# A nanobody against a DUF4806 domain from Allacma fusca

The surface we are looking at is mostly helical, with long, positively charged side chains lying among hydrophobic and aromatic ones. It belongs to our target, a DUF4806 domain-containing protein from Allacma fusca, and a nanobody covers it with both loop and framework residues. Every structure and binding effect you will meet here is computed, and none is measured.

Here is the target: MEHRPNAIMDVDADDIDFELLPFNNENDLRIFAEKLASDKALRYKTVQRFESFGGRKLSLQVGAILSDLLTDELAKTFSWLGQRGNANFSQLRLQKPIYAAAKRTAKEAGVVTQIQVKEAIENWLRHARDRIEAKKKKR

And here is the starting nanobody: QVQLAESGGGLVQPGGSLRLSCSASGGWVILDDMGWYRQAPGKQRELVASIEMDESGATNYADSVKGRFTISRDNVEKRVYLEMNNLKPEDTAVYYCNAERSWIFYWGQGTQVTVSS

The predicted pose of the binder on its target:
């Protein structure tokens, strides 16, 4: 039997901690992020969940994680530092668990840096409106 | 790299006691916390107890083990202990020593604890 955290996770079926995902409002996302700071069990489960998305490259994994975590409608209200009246994503400190998961996915295959994770998050946030518009056109 | 090694598992009768030990090498000073997780067959790995590695030494326990298990640390020998008293069949699991640094989790190899009459 697999004893590694990432091999047995089925977060949707058995884990009430993630039942509200994706978040569609800033307050619920902020509460989740604050709980992560104080709850080791939740931190473990969250990193395990984020790692399970995997991906051939960092930007794809980060995008999958973020799309699981928040809706595009919520994402468009954020920027990395809260520029132009947006909410400040970096203050949630969600880059920490994303970085931890990305490092586990990379293992021996390559180097993941905190700057690369930040840039992937920032790019994903910046294009939220484009993703919303693309969905309308495919209709 | 942080390396963790557990010892102290075994077979005990209900109501018995065991003491698990975990040695840590390659990073004791930089760890945020250490602790114990357990995984029973067919279940997810769950936190049992943790202890912060800062001056506070704050501890946290799963509700199912409060009052029966005690986590402690020895900064000189770089070890963490789990004293398990009044053991129950539902405590049967592989117990893993864990360390965390900046949300990166390090694991020992696991030690089996079996509580059976």
């Amino acid at each position: 039997m697999e004893h590694r955290p990432n091999a047995i996770m089925d977060v949707d079926a058995d884990d009430i901690d993630f039942e509200l995902l994706p978040f569609n409002n800033e307050n619920d996302l902020r509460i989740f992020a604050e709980k992560l700071a104080s709850d080791k069990a939740l931190r473990y489960k969250t990193v395990q969940r984020f790692e399970s998305f995997g991906g051939r490259k960092l930007s794809l994994q980060v995008g999958a994680i973020l799309s699981d975590l928040l809706t595009d409608e919520l994402a468009k209200t954020f920027s990395w530092l809260g520029q132009r009246g947006n909410a400040n994503f970096s203050q949630l400190r969600l880059q920490k668990p994303i970085y931890a998961a990305a490092k586990r996915t990379a293992k021996e295959a390559g180097v993941v840096t905190q700057i690369q994770v930040k840039e992937a998050i920032e790019n994903w946030l910046r294009h939220a409106r484009d993703r919303i518009e693309a969905k309308k056109k495919k209709r | 790299q942080v390396q963790l090694a557990e010892s102290g598992g075994g077979l005990v009768q209900p109501g018995g006691s065991l003491r698990l030990s975990c040695s840590a090498s390659g990073g004791w000073v930089i760890l945020d916390d250490m602790g114990w997780y357990r995984q029973a067959p067919g279940k997810q790995r769950e936190l049992v107890a943790s202890i912060e590695m800062d001056e506070s030494g704050a501890t946290n326990y799963a509700d199912s083990v409060k009052g029966r298990f005690t986590i402690s640390r020895d900064n000189v020998e770089k070890r963490v202990y789990l004293e398990m008293n009044n053991l129950k069949p539902e405590d049967t699991a592989v117990y893993y020593c864990n360390a965390e640094r900046s949300w990166i989790f390090y694991w020992g190899q696991g030690t089996q604890v079996t509580v059976s009459s």

Numbering runs sequentially along each chain and follows no antibody scheme. At the outset, the binder's Asp33, Tyr37, Leu47, Ser50, Asn98 and Glu100 gather around the target's Lys40. Further along the binder, Trp103, Ile104, Phe105 and Trp107 supply nonpolar contacts. In each round, a script mutates the best design so far, which we call the parent, and we compare the two.

## 1. Trp103Phe

We begin in the binder's CDR3 with Trp103Phe, and the modelled interface improves. Tryptophan lies against the target's Leu36, Arg43, Val47, Lys96 and Pro97, and phenylalanine reaches all of them too. The pose shifts, however, and the binder's Glu100 now also rests against Arg43. Perhaps the smaller ring lets the loop settle more comfortably. We carry Phe103 forward.

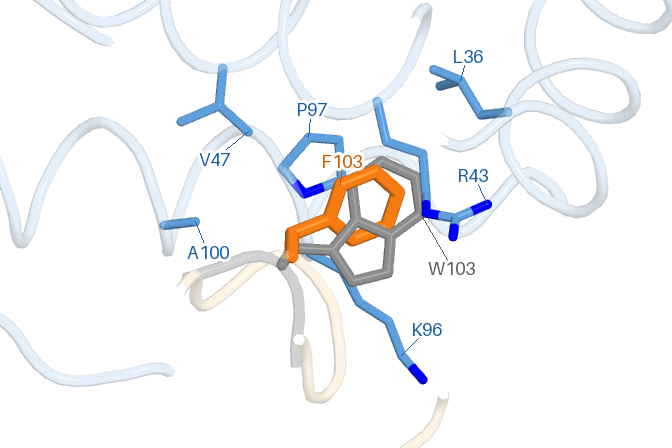
Trp103Phe among the target's Leu36, Arg43, Val47, Lys96, Pro97 and Ala100, with the old side chain gray, the new one orange and target residues blue. In every panel, a dashed line is a polar contact in that particular model; some don't hold up in repeat predictions, and the text doesn't count them.

## 2. Ile104Asp

Next door, Ile104Asp gives a design that is predicted to bind better. The isoleucine leans on the target's Ala100, whereas the aspartate forms a salt bridge with the target's Lys103. A charge pair seems to be worth more here than a nonpolar contact with a small alanine. Asp104 joins the parent.

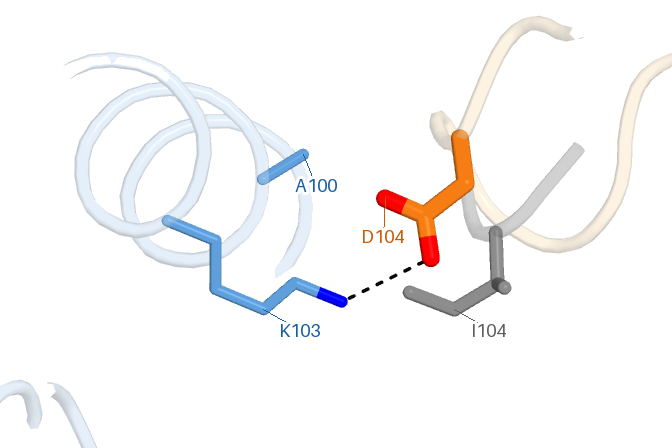
Ile104Asp with the target's Ala100 and Lys103.

## 3. Ser102Asn

With Ser102Asn, also in CDR3, the predicted effect is neutral. Serine only grazes the target's Lys96, and asparagine grazes Lys96 and Ala100. Neither takes a real hold, which may be why exchanging these polar groups matters so little. The parent keeps its serine.

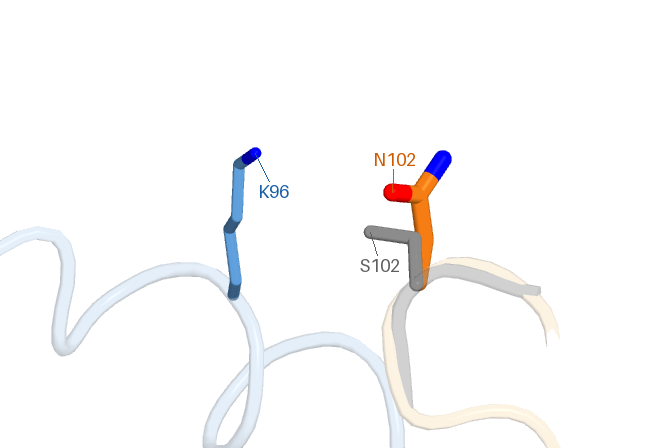
Ser102Asn beside the target's Lys96.

## 4. Phe103Val

Now we try Phe103Val, and the design ranks far worse. The parent's ring spans the target from Leu36 to Pro97, but with valine the complex cannot be modelled reliably, so we have no new contacts to read. A short, branched side chain probably cannot fill the ring's space. Phe103 stays.

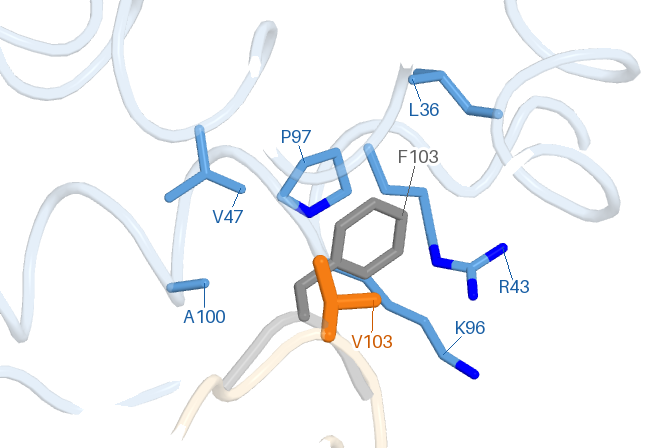
Phe103Val with the target's Leu36, Arg43, Val47, Lys96, Pro97 and Ala100.

## 5. Glu100Asp

The CDR3 mutation Glu100Asp is expected to make a much weaker binder. Glutamate forms salt bridges with the target's Lys40 and Arg43, while the aspartate variant has no trustworthy pose. The charge is the same and the side chain is one methylene shorter, so reach is the likely problem. We keep Glu100.

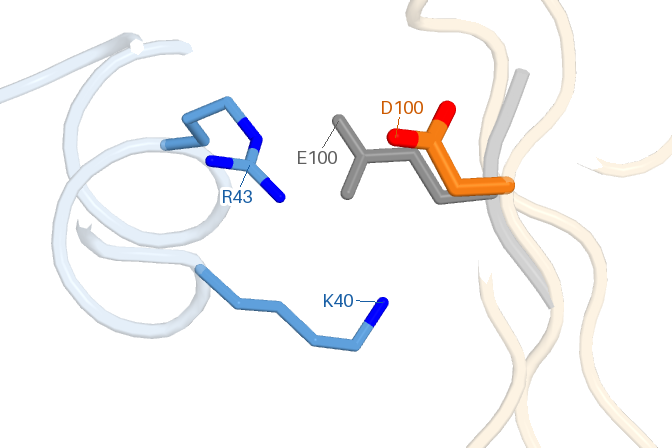
Glu100Asp, laid onto the parent's pose, with the target's Lys40 and Arg43.

## 6. Glu52Arg

Over in CDR2, Glu52Arg reverses a charge, and the predicted effect is positive. The glutamate has no lasting contact with the target. The arginine sits near the target's Arg43, where we would ordinarily expect two positive charges to repel. The contacts do not explain this gain, but Arg52 goes forward into the parent.

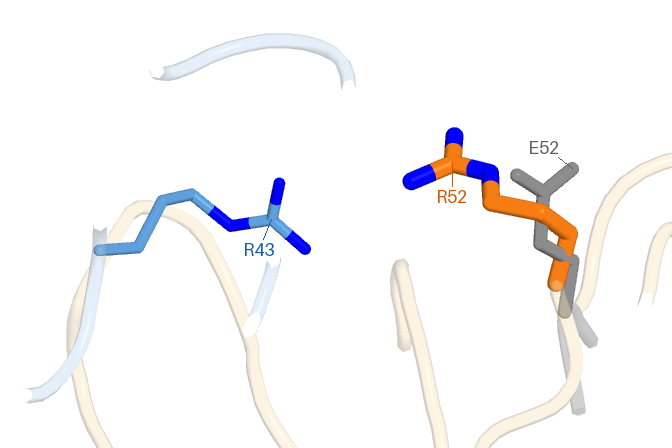
Glu52Arg near the target's Arg43.

## 7. Phe103Ile

Back in CDR3, Phe103Ile makes the modelled interface deteriorate sharply. In place of the ring's contacts with the target's Leu36, Val47 and their neighbours, we get a complex too uncertain to interpret. Isoleucine is larger than valine and strongly hydrophobic, so hydrophobicity alone appears insufficient. The parent is unchanged.

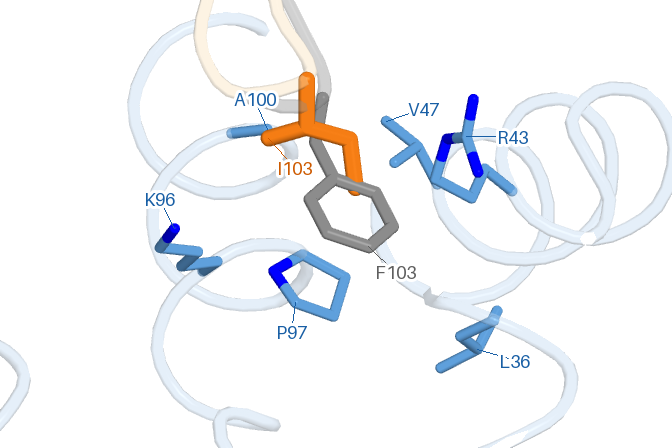
Phe103Ile among the target's Leu36, Arg43, Val47, Lys96, Pro97 and Ala100.

## 8. Phe103Leu

At the same position, Phe103Leu is predicted to bind far worse. This time we can inspect the contacts. Leucine still meets the target's Arg43, Val47, Lys96 and Pro97, and adds Ala100, but it loses Leu36. Elsewhere, the binder's Tyr37 comes away from the target's Lys40. Taken with valine and isoleucine, this suggests that the site needs the length and flat face of an aromatic ring, and we keep ours.

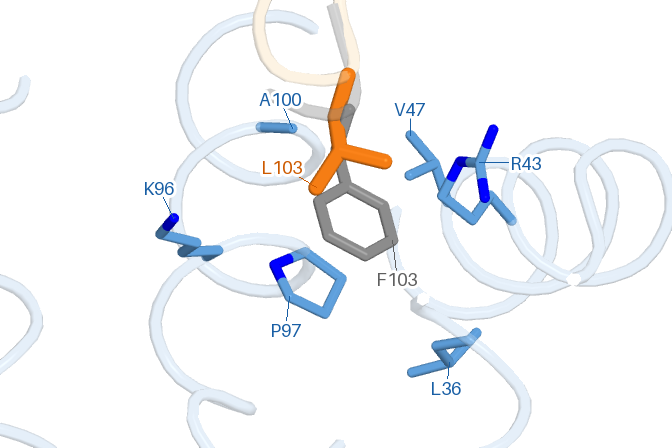
Phe103Leu with the target's Leu36, Arg43, Val47, Lys96, Pro97 and Ala100.

## 9. Ala58Lys

Ala58Lys, in CDR2, ranks about level with the parent. Neither the alanine nor the lysine stays in touch with the target, so the added charge presumably faces solvent and has little to act on. We leave Ala58 in place.

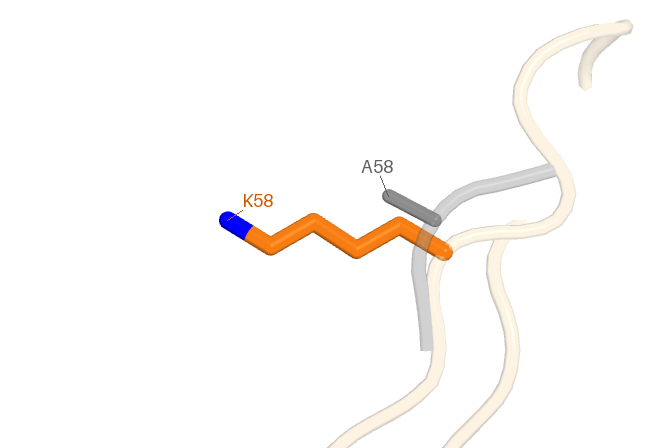
Ala58Lys, with no target residue close enough to be drawn.

## 10. Phe103Val

Phe103Val comes up again, now in a parent carrying Arg52, and the predicted effect is strongly negative. As in round 4, the ring's broad contact with the target gives way to an unreliable pose. Whatever Arg52 contributes, it does not make up for the missing ring, and Phe103 remains.

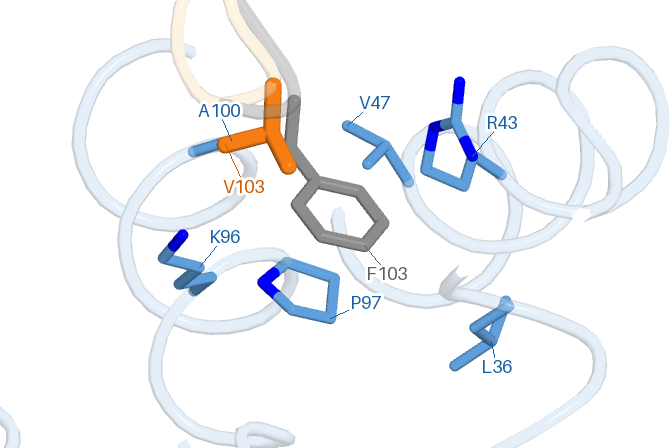
Phe103Val set against the target's Leu36, Arg43, Val47, Lys96, Pro97 and Ala100.

## 11. Glu55Arg

Another CDR2 charge reversal, Glu55Arg, leaves predicted binding essentially unchanged. Neither side chain engages the target consistently. Together with round 9, this suggests that the gain at position 52 is local, since making this loop more positive does not help everywhere. The parent retains Glu55.

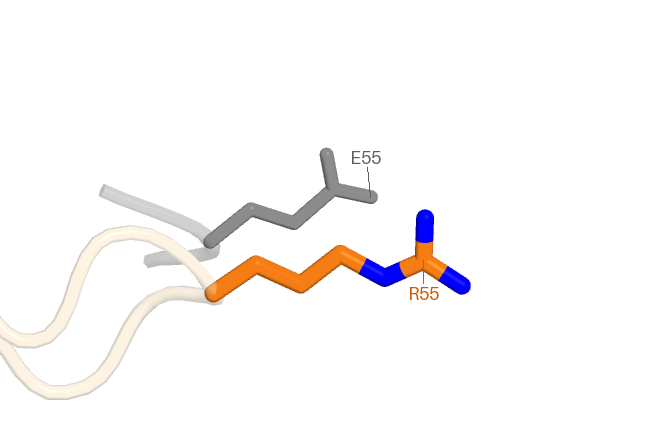
Glu55Arg, with no target residue near enough to appear.

## 12. Phe105Ile

When we make Phe105Ile in CDR3, the design is expected to be a far weaker binder. Phenylalanine lies against both Arg43 and Tyr44 on the target, and isoleucine keeps only Tyr44. The binder's Tyr37 also loses the target's Lys40. An aromatic face suits the flat, charged end of an arginine, and it may help seat the neighbouring framework as well. We stay with Phe105.

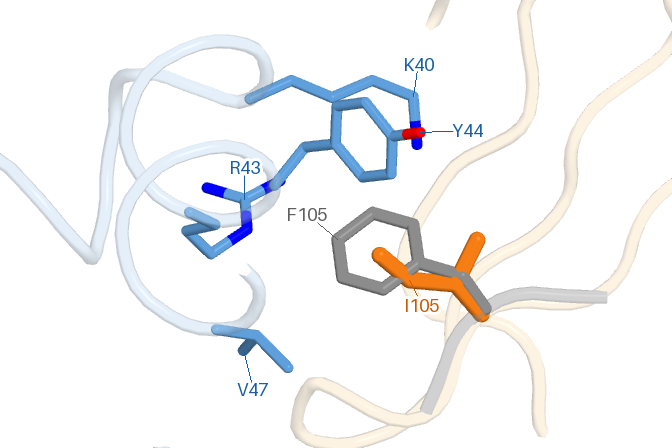
Phe105Ile with the target's Lys40, Arg43, Tyr44 and Val47.

## 13. Met34Val

With Met34Val in CDR1, the modelled interface deteriorates. Methionine has no persistent target contact, and valine just brushes the target's Lys40. The binder's Asn98 gains a close contact with that lysine, while Tyr37 loses its own. This position usually points into a nanobody's core, so a smaller residue may disturb the side chains that surround Lys40. Met34 is retained.

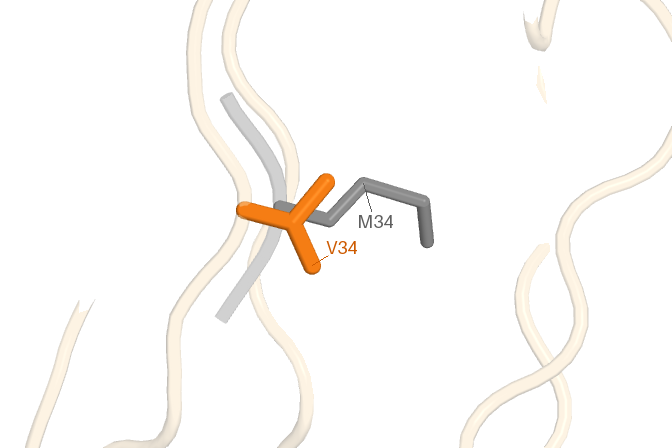
Met34Val, with no target residue close enough to be shown.

## 14. Asn98Ser

Asn98Ser, at the base of CDR3, is predicted to bind worse. Asparagine makes a hydrogen bond to the target's Lys40, and serine only skims that residue. Serine can form hydrogen bonds too, but it is probably too short to make this one. We keep Asn98.

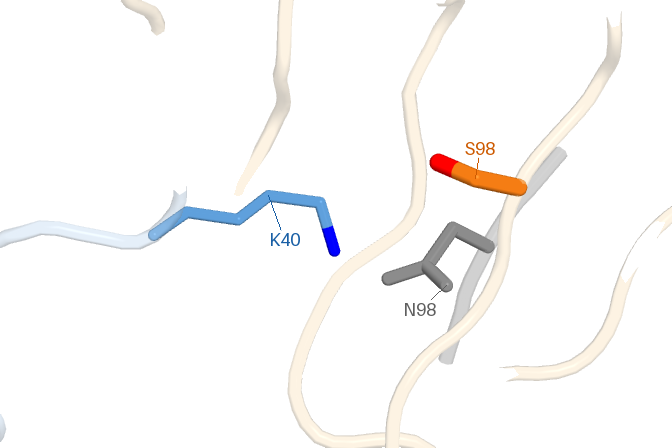
Asn98Ser beside the target's Lys40.

## 15. Ser102His

For Ser102His in CDR3, the ranking hardly moves. A faint contact with the target's Lys96 is exchanged for a faint one with its Ala100. Serine, asparagine and histidine all fare alike, so this position seems to sit at a tolerant edge of the interface. The parent stands.

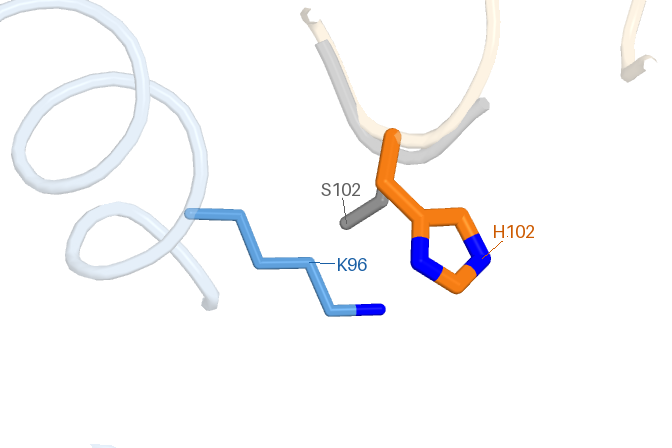
Ser102His near the target's Lys96.

## 16. Glu100Asp

Glu100Asp returns, this time alongside Arg52, and ranks far worse. Here we do have a pose. Aspartate keeps the salt bridge to the target's Arg43, but loses both the snug fit against that residue and the bridge to Lys40. This supports our reading of round 5, that glutamate's extra length lets it serve both partners. Glu100 stays.

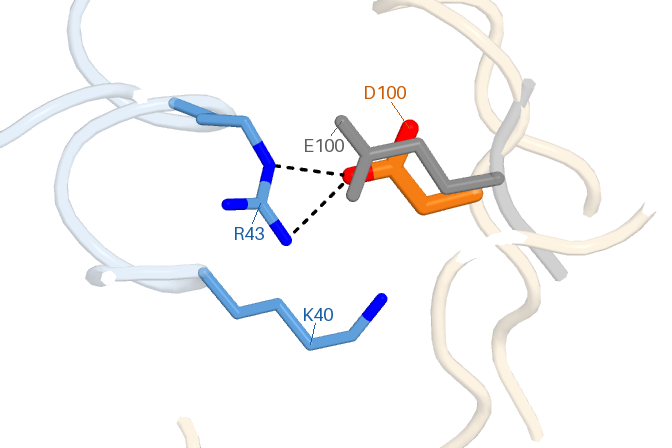
Glu100Asp with the target's Lys40 and Arg43.

## What this target wants

The best design overall is the one from round 6, which carries Trp103Phe, Ile104Asp and Glu52Arg. It ranks far better than the starting nanobody, and its interface is predicted with confidence.

Its sequence is: QVQLAESGGGLVQPGGSLRLSCSASGGWVILDDMGWYRQAPGKQRELVASIRMDESGATNYADSVKGRFTISRDNVEKRVYLEMNNLKPEDTAVYYCNAERSFDFYWGQGTQVTVSS

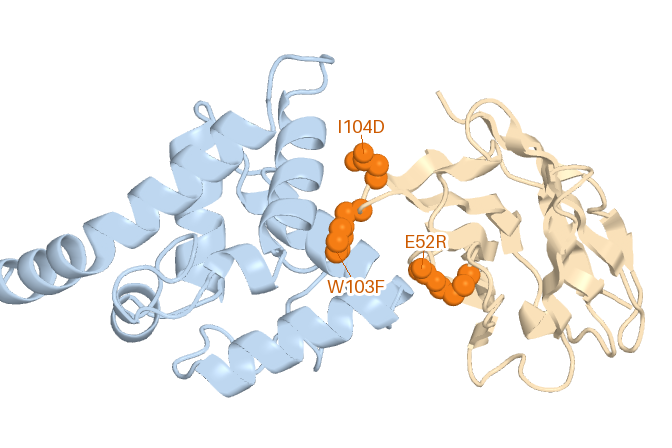
The whole final complex, with the target pale blue, the binder pale orange and the side chains that differ from the start as orange spheres.

The predictions favor a binder that meets the target's positive charges with well-placed acidic and polar groups. That means a glutamate at binder position 100, long enough for both Lys40 and Arg43, an asparagine at 98 to hydrogen-bond with Lys40, and an aspartate at 104 to pair with the target's Lys103. The binder's Asp33, Tyr37, Leu47, Ser50 and Trp107 complete the contact around the target's Lys40, Ala41, Arg43 and Tyr44, although none of them is varied here.

The predictions also favor aromatic rings at binder positions 103 and 105. The first, best as phenylalanine among the residues tried, fills the site lined by the target's Leu36, Arg43, Val47, Lys96 and Pro97. The second covers Arg43 and Tyr44. Arginine is preferred to glutamate at binder position 52, for reasons the contacts leave open, while positions 55, 58 and 102 tolerate the mutations tried.

What the predictions tell us to avoid is replacing either ring with an aliphatic side chain, or shortening the binder's Glu100, Asn98 or Met34. On this surface, the right charge or hydrophobicity appears to help only when the side chain also has the right reach and shape.